The target is peptidase M15 from Prevotella ruminicola, or possibly one domain of it, and the binder is a helical minibinder of 82 residues.

Target: MWLEVLRKRYNERYGHAEPVVINSGYRSPQLNRKVGGEPTSNHLTGCAADIRVYGKEQLLRYATILLDYADETHQDFDELLMEKNRHNKPWLHFAVRPQGNRRKTDFMVV

Starting binder: MKFSEEEIFKRLLEIFDDAVDFLFENAKGNLSSEEIAEAFGKKLFELLENSELSNYLSKEEIKEIAEYYAKEAEKVFKYILR

The two are predicted to dock like this:
Amino acid sequence: MWLEVLRKRYNERYGHAEPVVINSGYRSPQLNRKVGGEPTSNHLTGCAADIRVYGKEQLLRYATILLDYADETHQDFDELLMEKNRHNKPWLHFAVRPQGNRRKTDFMVV
Amino acid sequence: MKFSEEEIFKRLLEIFDDAVDFLFENAKGNLSSEEIAEAFGKKLFELLENSELSNYLSKEEIKEIAEYYAKEAEKVFKYILR
Repeated sequence: MWLEVLRKRYNERYGHAEPVVINSGYRSPQLNRKVGGEPTSNHLTGCAADIRVYGKEQLLRYATILLDYADETHQDFDELLMEKNRHNKPWLHFAVRPQGNRRKTDFMVV
Repeated sequence: MKFSEEEIFKRLLEIFDDAVDFLFENAKGNLSSEEIAEAFGKKLFELLENSELSNYLSKEEIKEIAEYYAKEAEKVFKYILR
């Protein structure tokens, strides 16, 4: 639901028919440890997606679309993290749990 | 030298990437969401005005771009600082 809304609104605002590409979702415990993920990671339960962005403009626009949707529909997400690695490559980490959603929003270097 | 539309867009995205790094540096700072938005908008305006893109975009167009993205950044930081 959330990712379909993201795709529709982004493409509508910018006149494109682009897919939302997911770089990472579920991580096994072994993979999660290999990539330095937290033991309580939402990727371990399949609640998180690392959404590909082709630049930091798209990062910001994706974030604001999801924030607007959350407010318009009175829905909570757990994490919306604008992340980048040490090579300055960005992605959007987005997670929704069945319950206990925190609306944690941040910019993070990982 | 003249840029194609594709080159202009690519250059704009590179400038935007530099400006957004400011947000990553300031996410843990002491600034309010309004202060971060103002600083980000000033940074983006400055980078665009001092770039080759100033030959293709009016000062008013650059201001509009900077103000738009400053509002987007303010929204995000209001959530971070809640």

The site spans helices and strands of the target. Greasy side chains, including L60, L67, M82 and F107, lie among charged ones such as K56, E57, R61, D68, D71 and K84. The binder meets them mainly with its first and fourth helices.

All structures and binding effects here are computed and would need confirming by experiment. Each round makes one or two swaps in the baseline, the best design so far.

## Round 1: F24W/K28E

The F24W/K28E variant's predicted binding parallels the baseline. In the binder's first helix, tryptophan keeps phenylalanine's contacts, including the target's L59, M82 and F107, and adds a hydrogen bond to the backbone of M108. In the following loop, glutamate gives up lysine's salt bridge to the target's D106. The effects may cancel, or both may be small. Neither swap is kept.

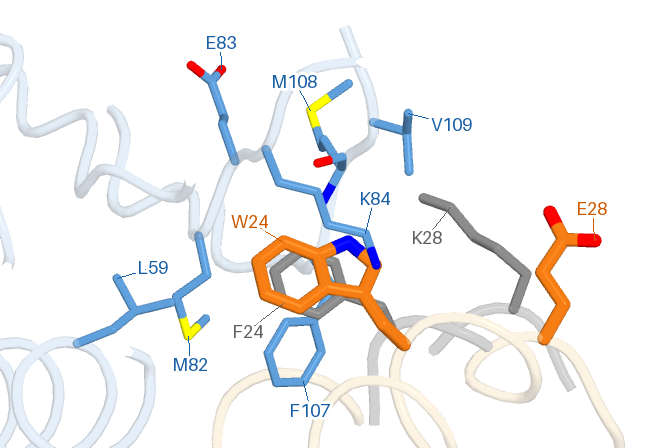
F24W/K28E near the target's M82, F107 and M108, with old side chains gray, new ones orange and target residues blue. In every panel, a dashed line is a polar contact in that particular model; some don't hold up in repeat predictions, and the text doesn't count them.

## Round 2: D21S/V76T

D21S/V76T brings a large predicted loss of affinity. No reliable bound structure emerges, so only the old contacts offer clues. The binder's D21 forms salt bridges with the target's K56 and K84, which neutral serine cannot replace. Threonine puts a hydroxyl where V76, in the fourth helix, rests against the target's greasy M82 and F107. Either could be costly.

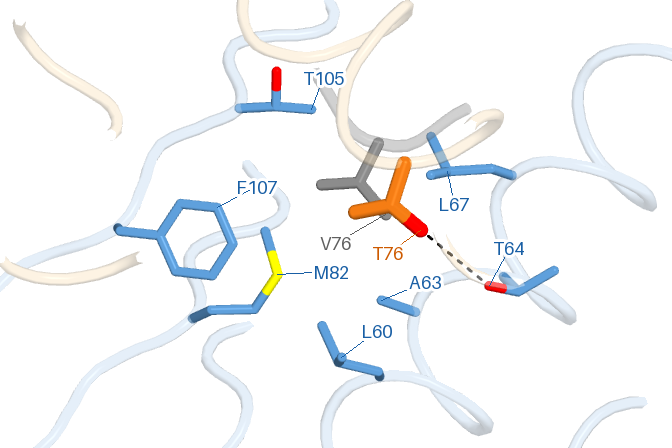
V76T beside the target's L60, L67, M82 and F107.

## Round 3: Y79L/R82E

The Y79L/R82E variant is expected to bind less strongly than the baseline, and its placement is uncertain. The binder's Y79 lies against the target's L67 and T105 and hydrogen bonds to D71, a bond leucine cannot make. The binder's last residue, R82, only grazes the target's R103. That makes the tyrosine the likelier loss, though the swaps are not separated.

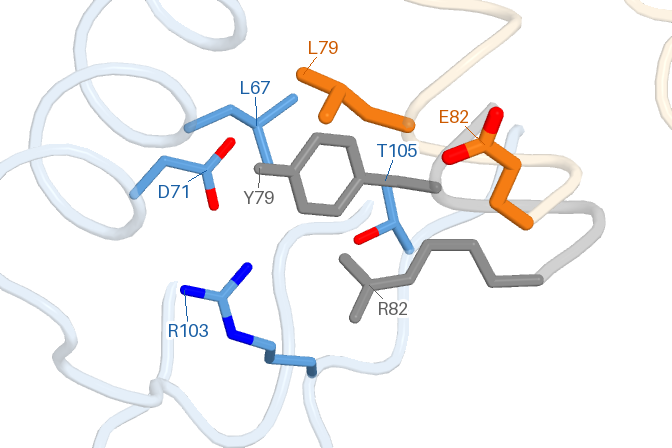
Y79L/R82E with the target's L67, D71, R103 and T105.

## Round 4: F16W/Y69V

For F16W/Y69V, the modelled interface binds worse, with no dependable docking to inspect. The binder's F16 sits against the target's K56 and E57, where tryptophan may be too bulky. Its Y69 hydrogen bonds to the target's E57 and R61, and valine has neither the reach nor the hydroxyl for that.

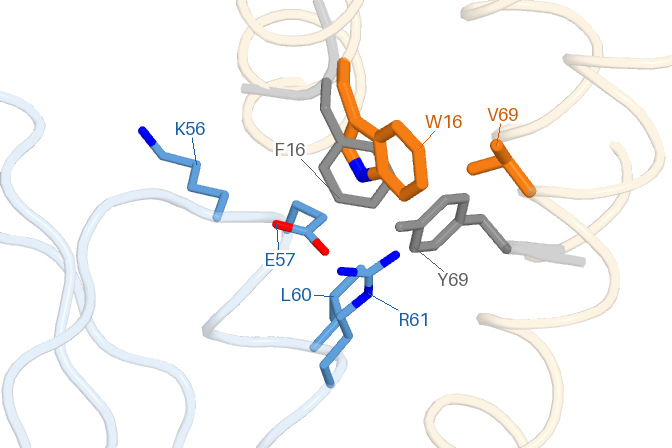
F16W/Y69V near the target's K56, E57, L60 and R61.

## Round 5: F9R/V20I

The F9R/V20I variant outperforms the baseline in predicted binding. Both swaps are in the first helix. Arginine brushes the target's H16, where phenylalanine had no lasting contact, and isoleucine leans on the target's K56 just as valine did. These small differences don't explain the gain. Both swaps enter the baseline.

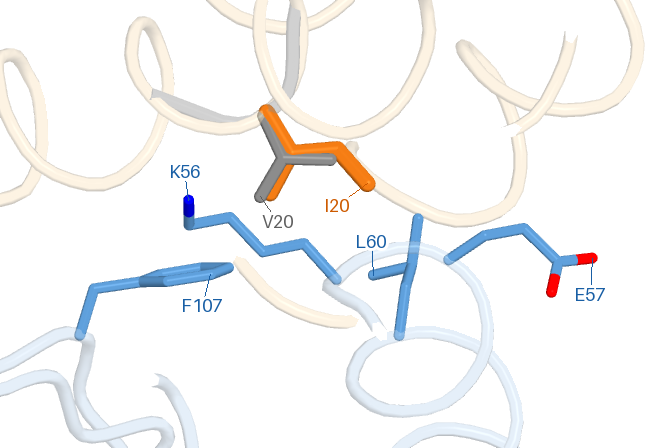
V20I beside the target's K56, E57, L60 and F107.

## Round 6: K28N

K28N looks neutral for predicted affinity. In this baseline, the binder's K28 no longer holds a steady contact, and asparagine only skims the target's D106. The starting salt bridge from this loop therefore seems dispensable. The baseline keeps lysine.

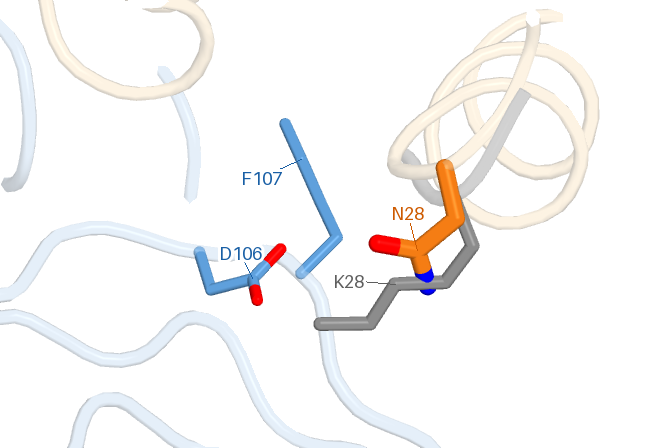
K28N next to the target's D106 and F107.

## Round 7: R9Y/I20V

The R9Y/I20V variant is predicted to bind less strongly. Tyrosine makes faint contact with the target's H16 and E57, valine still meets K56, and the binder's V76 loses touch with the target's L67. Removing a positive charge near acidic E57 might matter, as might the smaller residue at 20, but the contacts settle little. R9 and I20 stay.

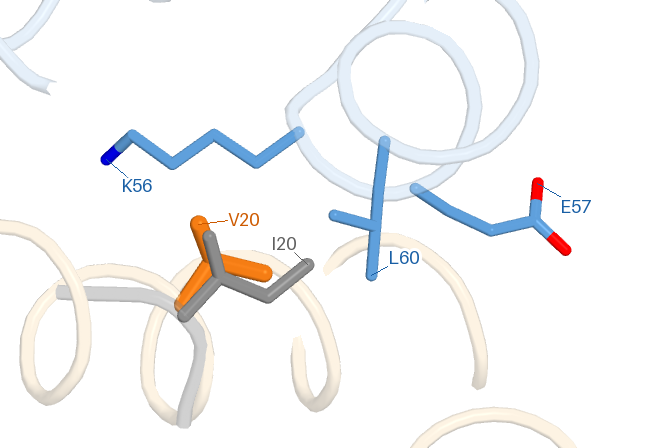
I20V among the target's K56, E57 and L60.

## Round 8: F16Y/I20L

With F16Y/I20L, the interface is computed to bind about as before. Tyrosine lies against the target's E57 as phenylalanine did, while leucine keeps K56 and also reaches L60. Hydrogen bonds shift around the binder's Y68 and Y69, and its E72 comes close to the target's like-charged E57. These conservative swaps seem tolerated together, but are not kept.

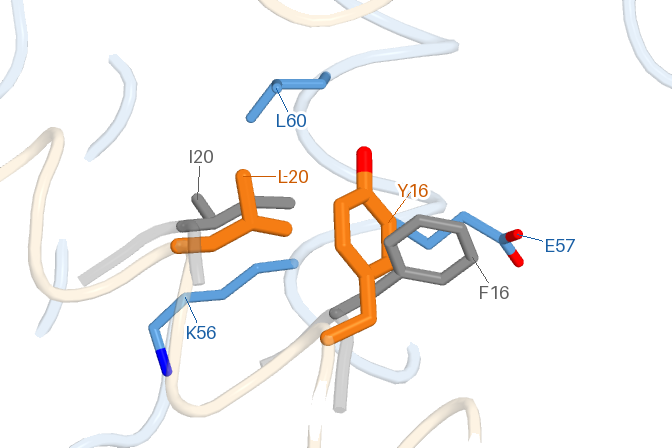
F16Y/I20L facing the target's K56, E57 and L60.

## Round 9: D21Y

The D21Y variant falls far below the baseline in predicted binding, and the model cannot place it with confidence. Aspartate here pairs with the target's K56 and K84 and hydrogen bonds to N88. Tyrosine removes the charge and adds a bulky ring. This single swap shows that position 21 is sensitive and, like round 2, suggests that the lysines need an acidic partner.

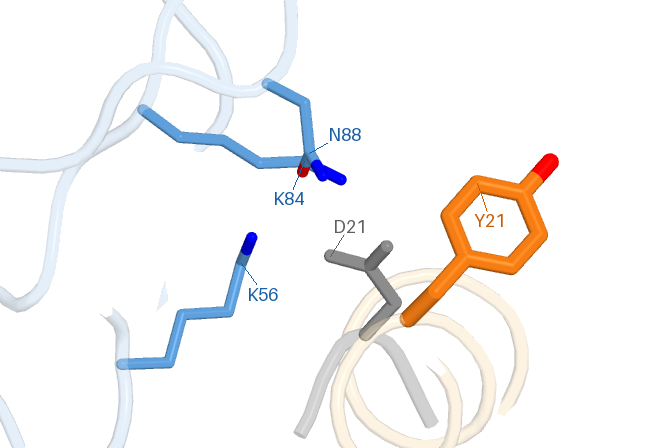
D21Y with the target's K56, K84 and N88.

## Round 10: L23M/F24L

L23M/F24L registers little change in predicted affinity. Methionine loses L23's contact with the target's F107, and leucine at 24 retains only F107 from the ring's broad footprint. Meanwhile, the binder's R9 gains a salt bridge to the target's E57, though it also nears positive R61. That bridge may compensate, or F24 may matter less than its footprint suggests. The baseline stands.

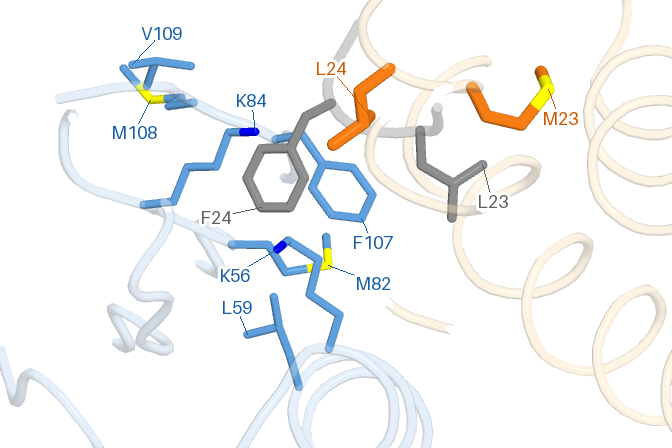
L23M/F24L near the target's L59, M82 and F107.

## Round 11: F24M/K75R

The F24M/K75R variant is expected to bind about as strongly as the baseline. Methionine, too, holds only the target's F107, and the bridge from the binder's R9 to the target's E57 reappears. In the fourth helix, arginine loses lysine's contact with the target's T64 but pairs with D71 as well as D68. Either positive residue seems to suit that acidic patch. Neither swap is adopted.

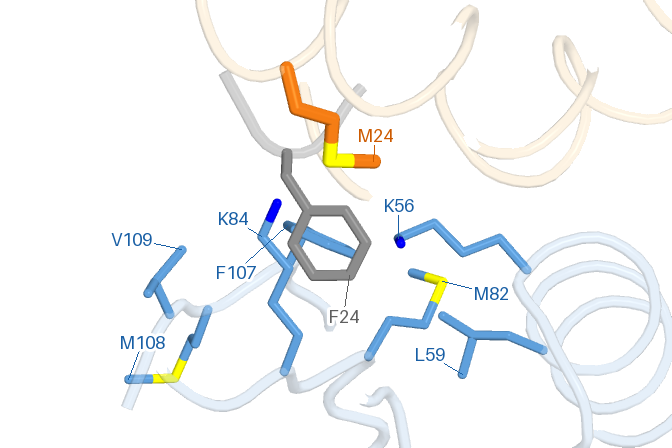
F24M beside the target's L59, M82, F107 and M108.

## Round 12: I80Y

For I80Y, the modelled interface binds worse. Near the end of the fourth helix, isoleucine nestles against the target's T105, D106 and F107, whereas tyrosine keeps only D106. The long, flat ring probably fits this strand less well than a compact, branched side chain. I80 stays.

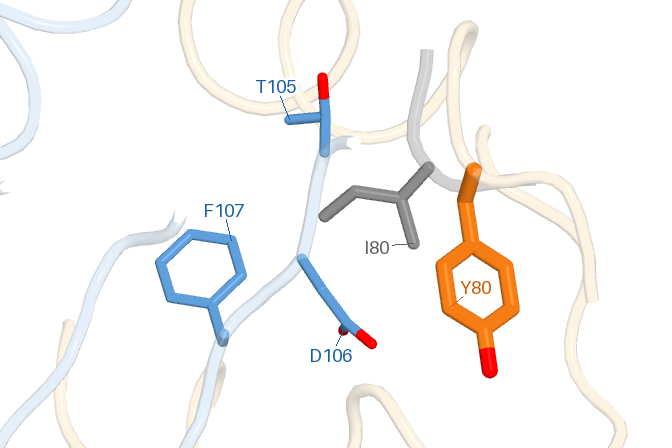
I80Y against the target's T105, D106 and F107.

## Round 13: E72L

The E72L variant beats the baseline in predicted binding. Leucine gives up glutamate's hydrogen bond to the target's T64, but still touches T64 and L60 and adds R61. The binder's L23 and F40 now meet the target's L60 too. Replacing a charge with a greasy side chain plausibly lets a hydrophobic cluster close around L60, outweighing the lost bond. E72L joins the baseline.

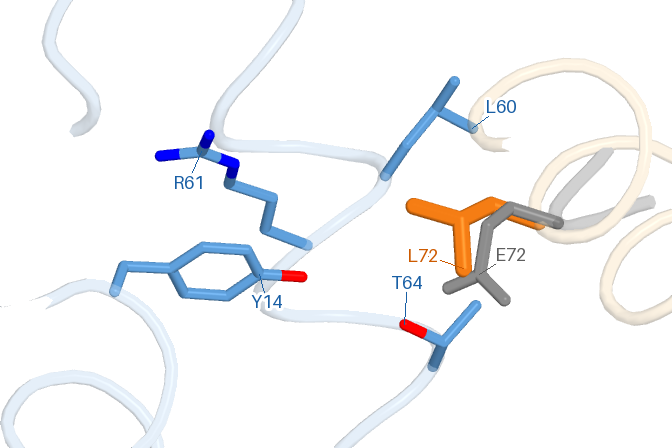
E72L with the target's Y14, L60, R61 and T64.

## Round 14: Y69V/L72P

Y69V/L72P carries a steep predicted drop in affinity. Valine loses tyrosine's hydrogen bonds to the target's E57 and R61, and proline makes only glancing contact with L60 and T64. The binder's F40 also lets go of the target's L60. Proline lacks the backbone hydrogen that a helix relies on, so it may distort the fourth helix, although the blame cannot be divided between the swaps.

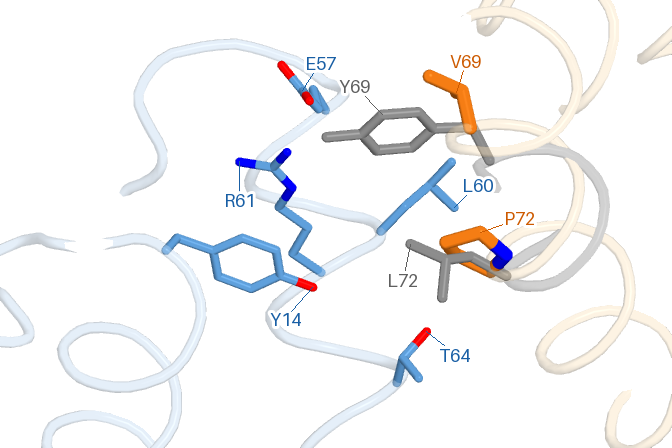
Y69V/L72P near the target's E57, L60, R61 and T64.

## Round 15: D17I

The D17I variant is predicted to bind less strongly than the baseline. In the first helix, aspartate hydrogen bonds to the backbone of the target's K56. Isoleucine's side chain cannot, and it only brushes K56 and N88. A greasy residue seems a poor trade where the target offers a backbone partner, and D17 remains.

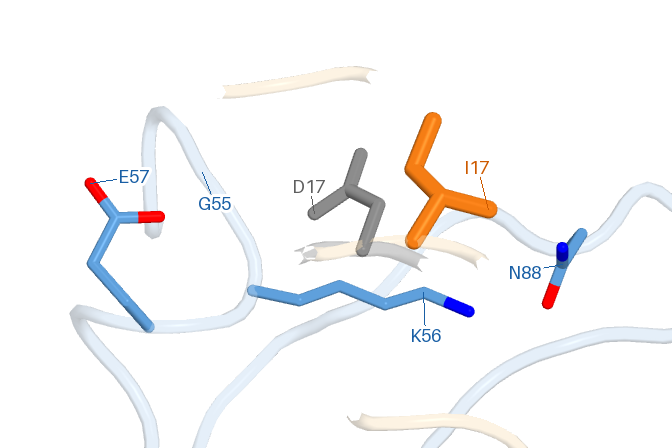
D17I beside the target's G55, K56, E57 and N88.

## Round 16: V76I/F77L

For V76I/F77L, the modelled interface binds better. Isoleucine keeps valine's contacts with the target's M82 and F107 and extends to L60, A63, T64 and L67. Leucine at 77 loosens its hold on F107, while the binder's A27 regains contact with it. Fuller packing at 76 is the likeliest explanation, though neither swap is tested alone. Both are carried forward.

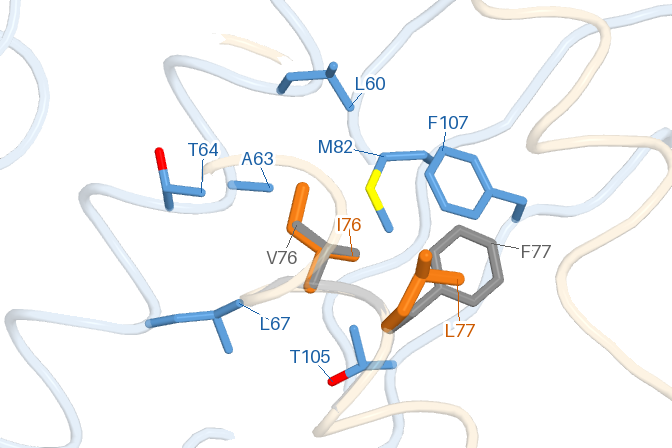
V76I/F77L among the target's L60, A63, L67, M82 and F107.

## Round 17: I20V

The I20V variant's predicted binding matches the baseline. Valine keeps the target's K56 and L60 and loses E57, at no evident cost. This hints that position 9 drove the changes in rounds 5 and 7, although the surrounding interface has changed since then. The baseline keeps isoleucine.

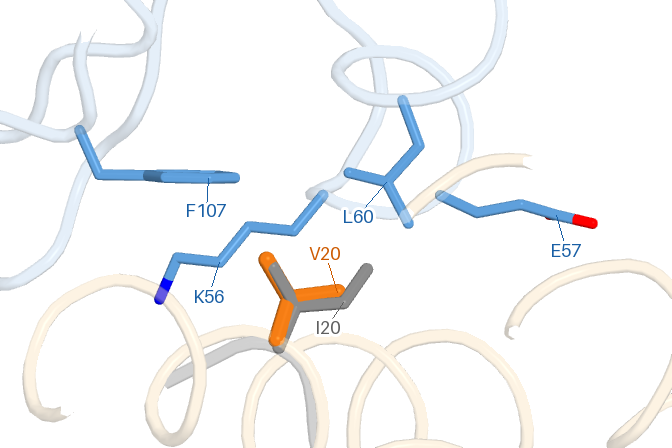
I20V near the target's K56, E57, L60 and F107.

## The final design

The best design overall comes from round 16 and carries F9R/V20I/E72L/V76I/F77L. It is predicted to bind far better than the starting design, with a confidently modelled interface.

Final binder: MKFSEEEIRKRLLEIFDDAIDFLFENAKGNLSSEEIAEAFGKKLFELLENSELSNYLSKEEIKEIAEYYAKLAEKILKYILR

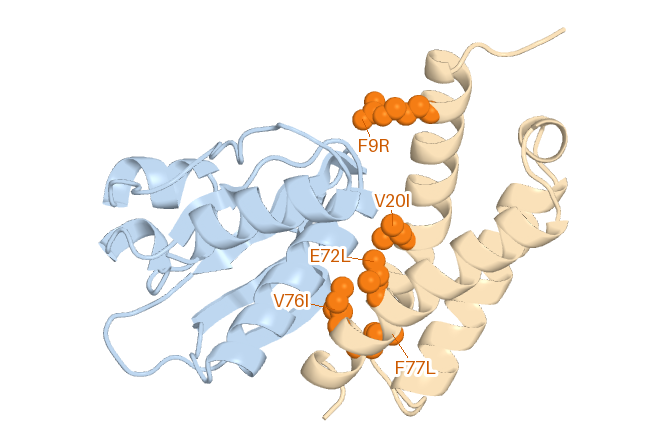
The whole final complex, with the target pale blue, the binder pale orange and side chains that differ from the start as orange spheres.

## What this target wants

The predictions favor a well-filled greasy center. Leucine at binder position 72 covers the target's L60, isoleucine at 76 (introduced alongside L77) spans the patch from L60 to F107, and I80 fits the strand at T105 to F107. Position 20 accepts several aliphatic residues. Position 24 touches a broad area, yet tolerates other hydrophobic side chains in the pairs tried.

Around that center, they favor matched polar partners: aspartate at binder position 21 for the target's K56 and K84, aspartate at 17 for the K56 backbone, and a positive residue at 75 for D68 and D71. The binder's hydrogen-bonding Y69 and Y79 look worth keeping, as does R9, though all were changed only alongside other swaps.

The modelled losses warn against stripping the charge from 17 or 21 and against tyrosine at 80. On evidence from paired swaps, they also discourage proline at 72, a polar residue at 76 and tryptophan at 16.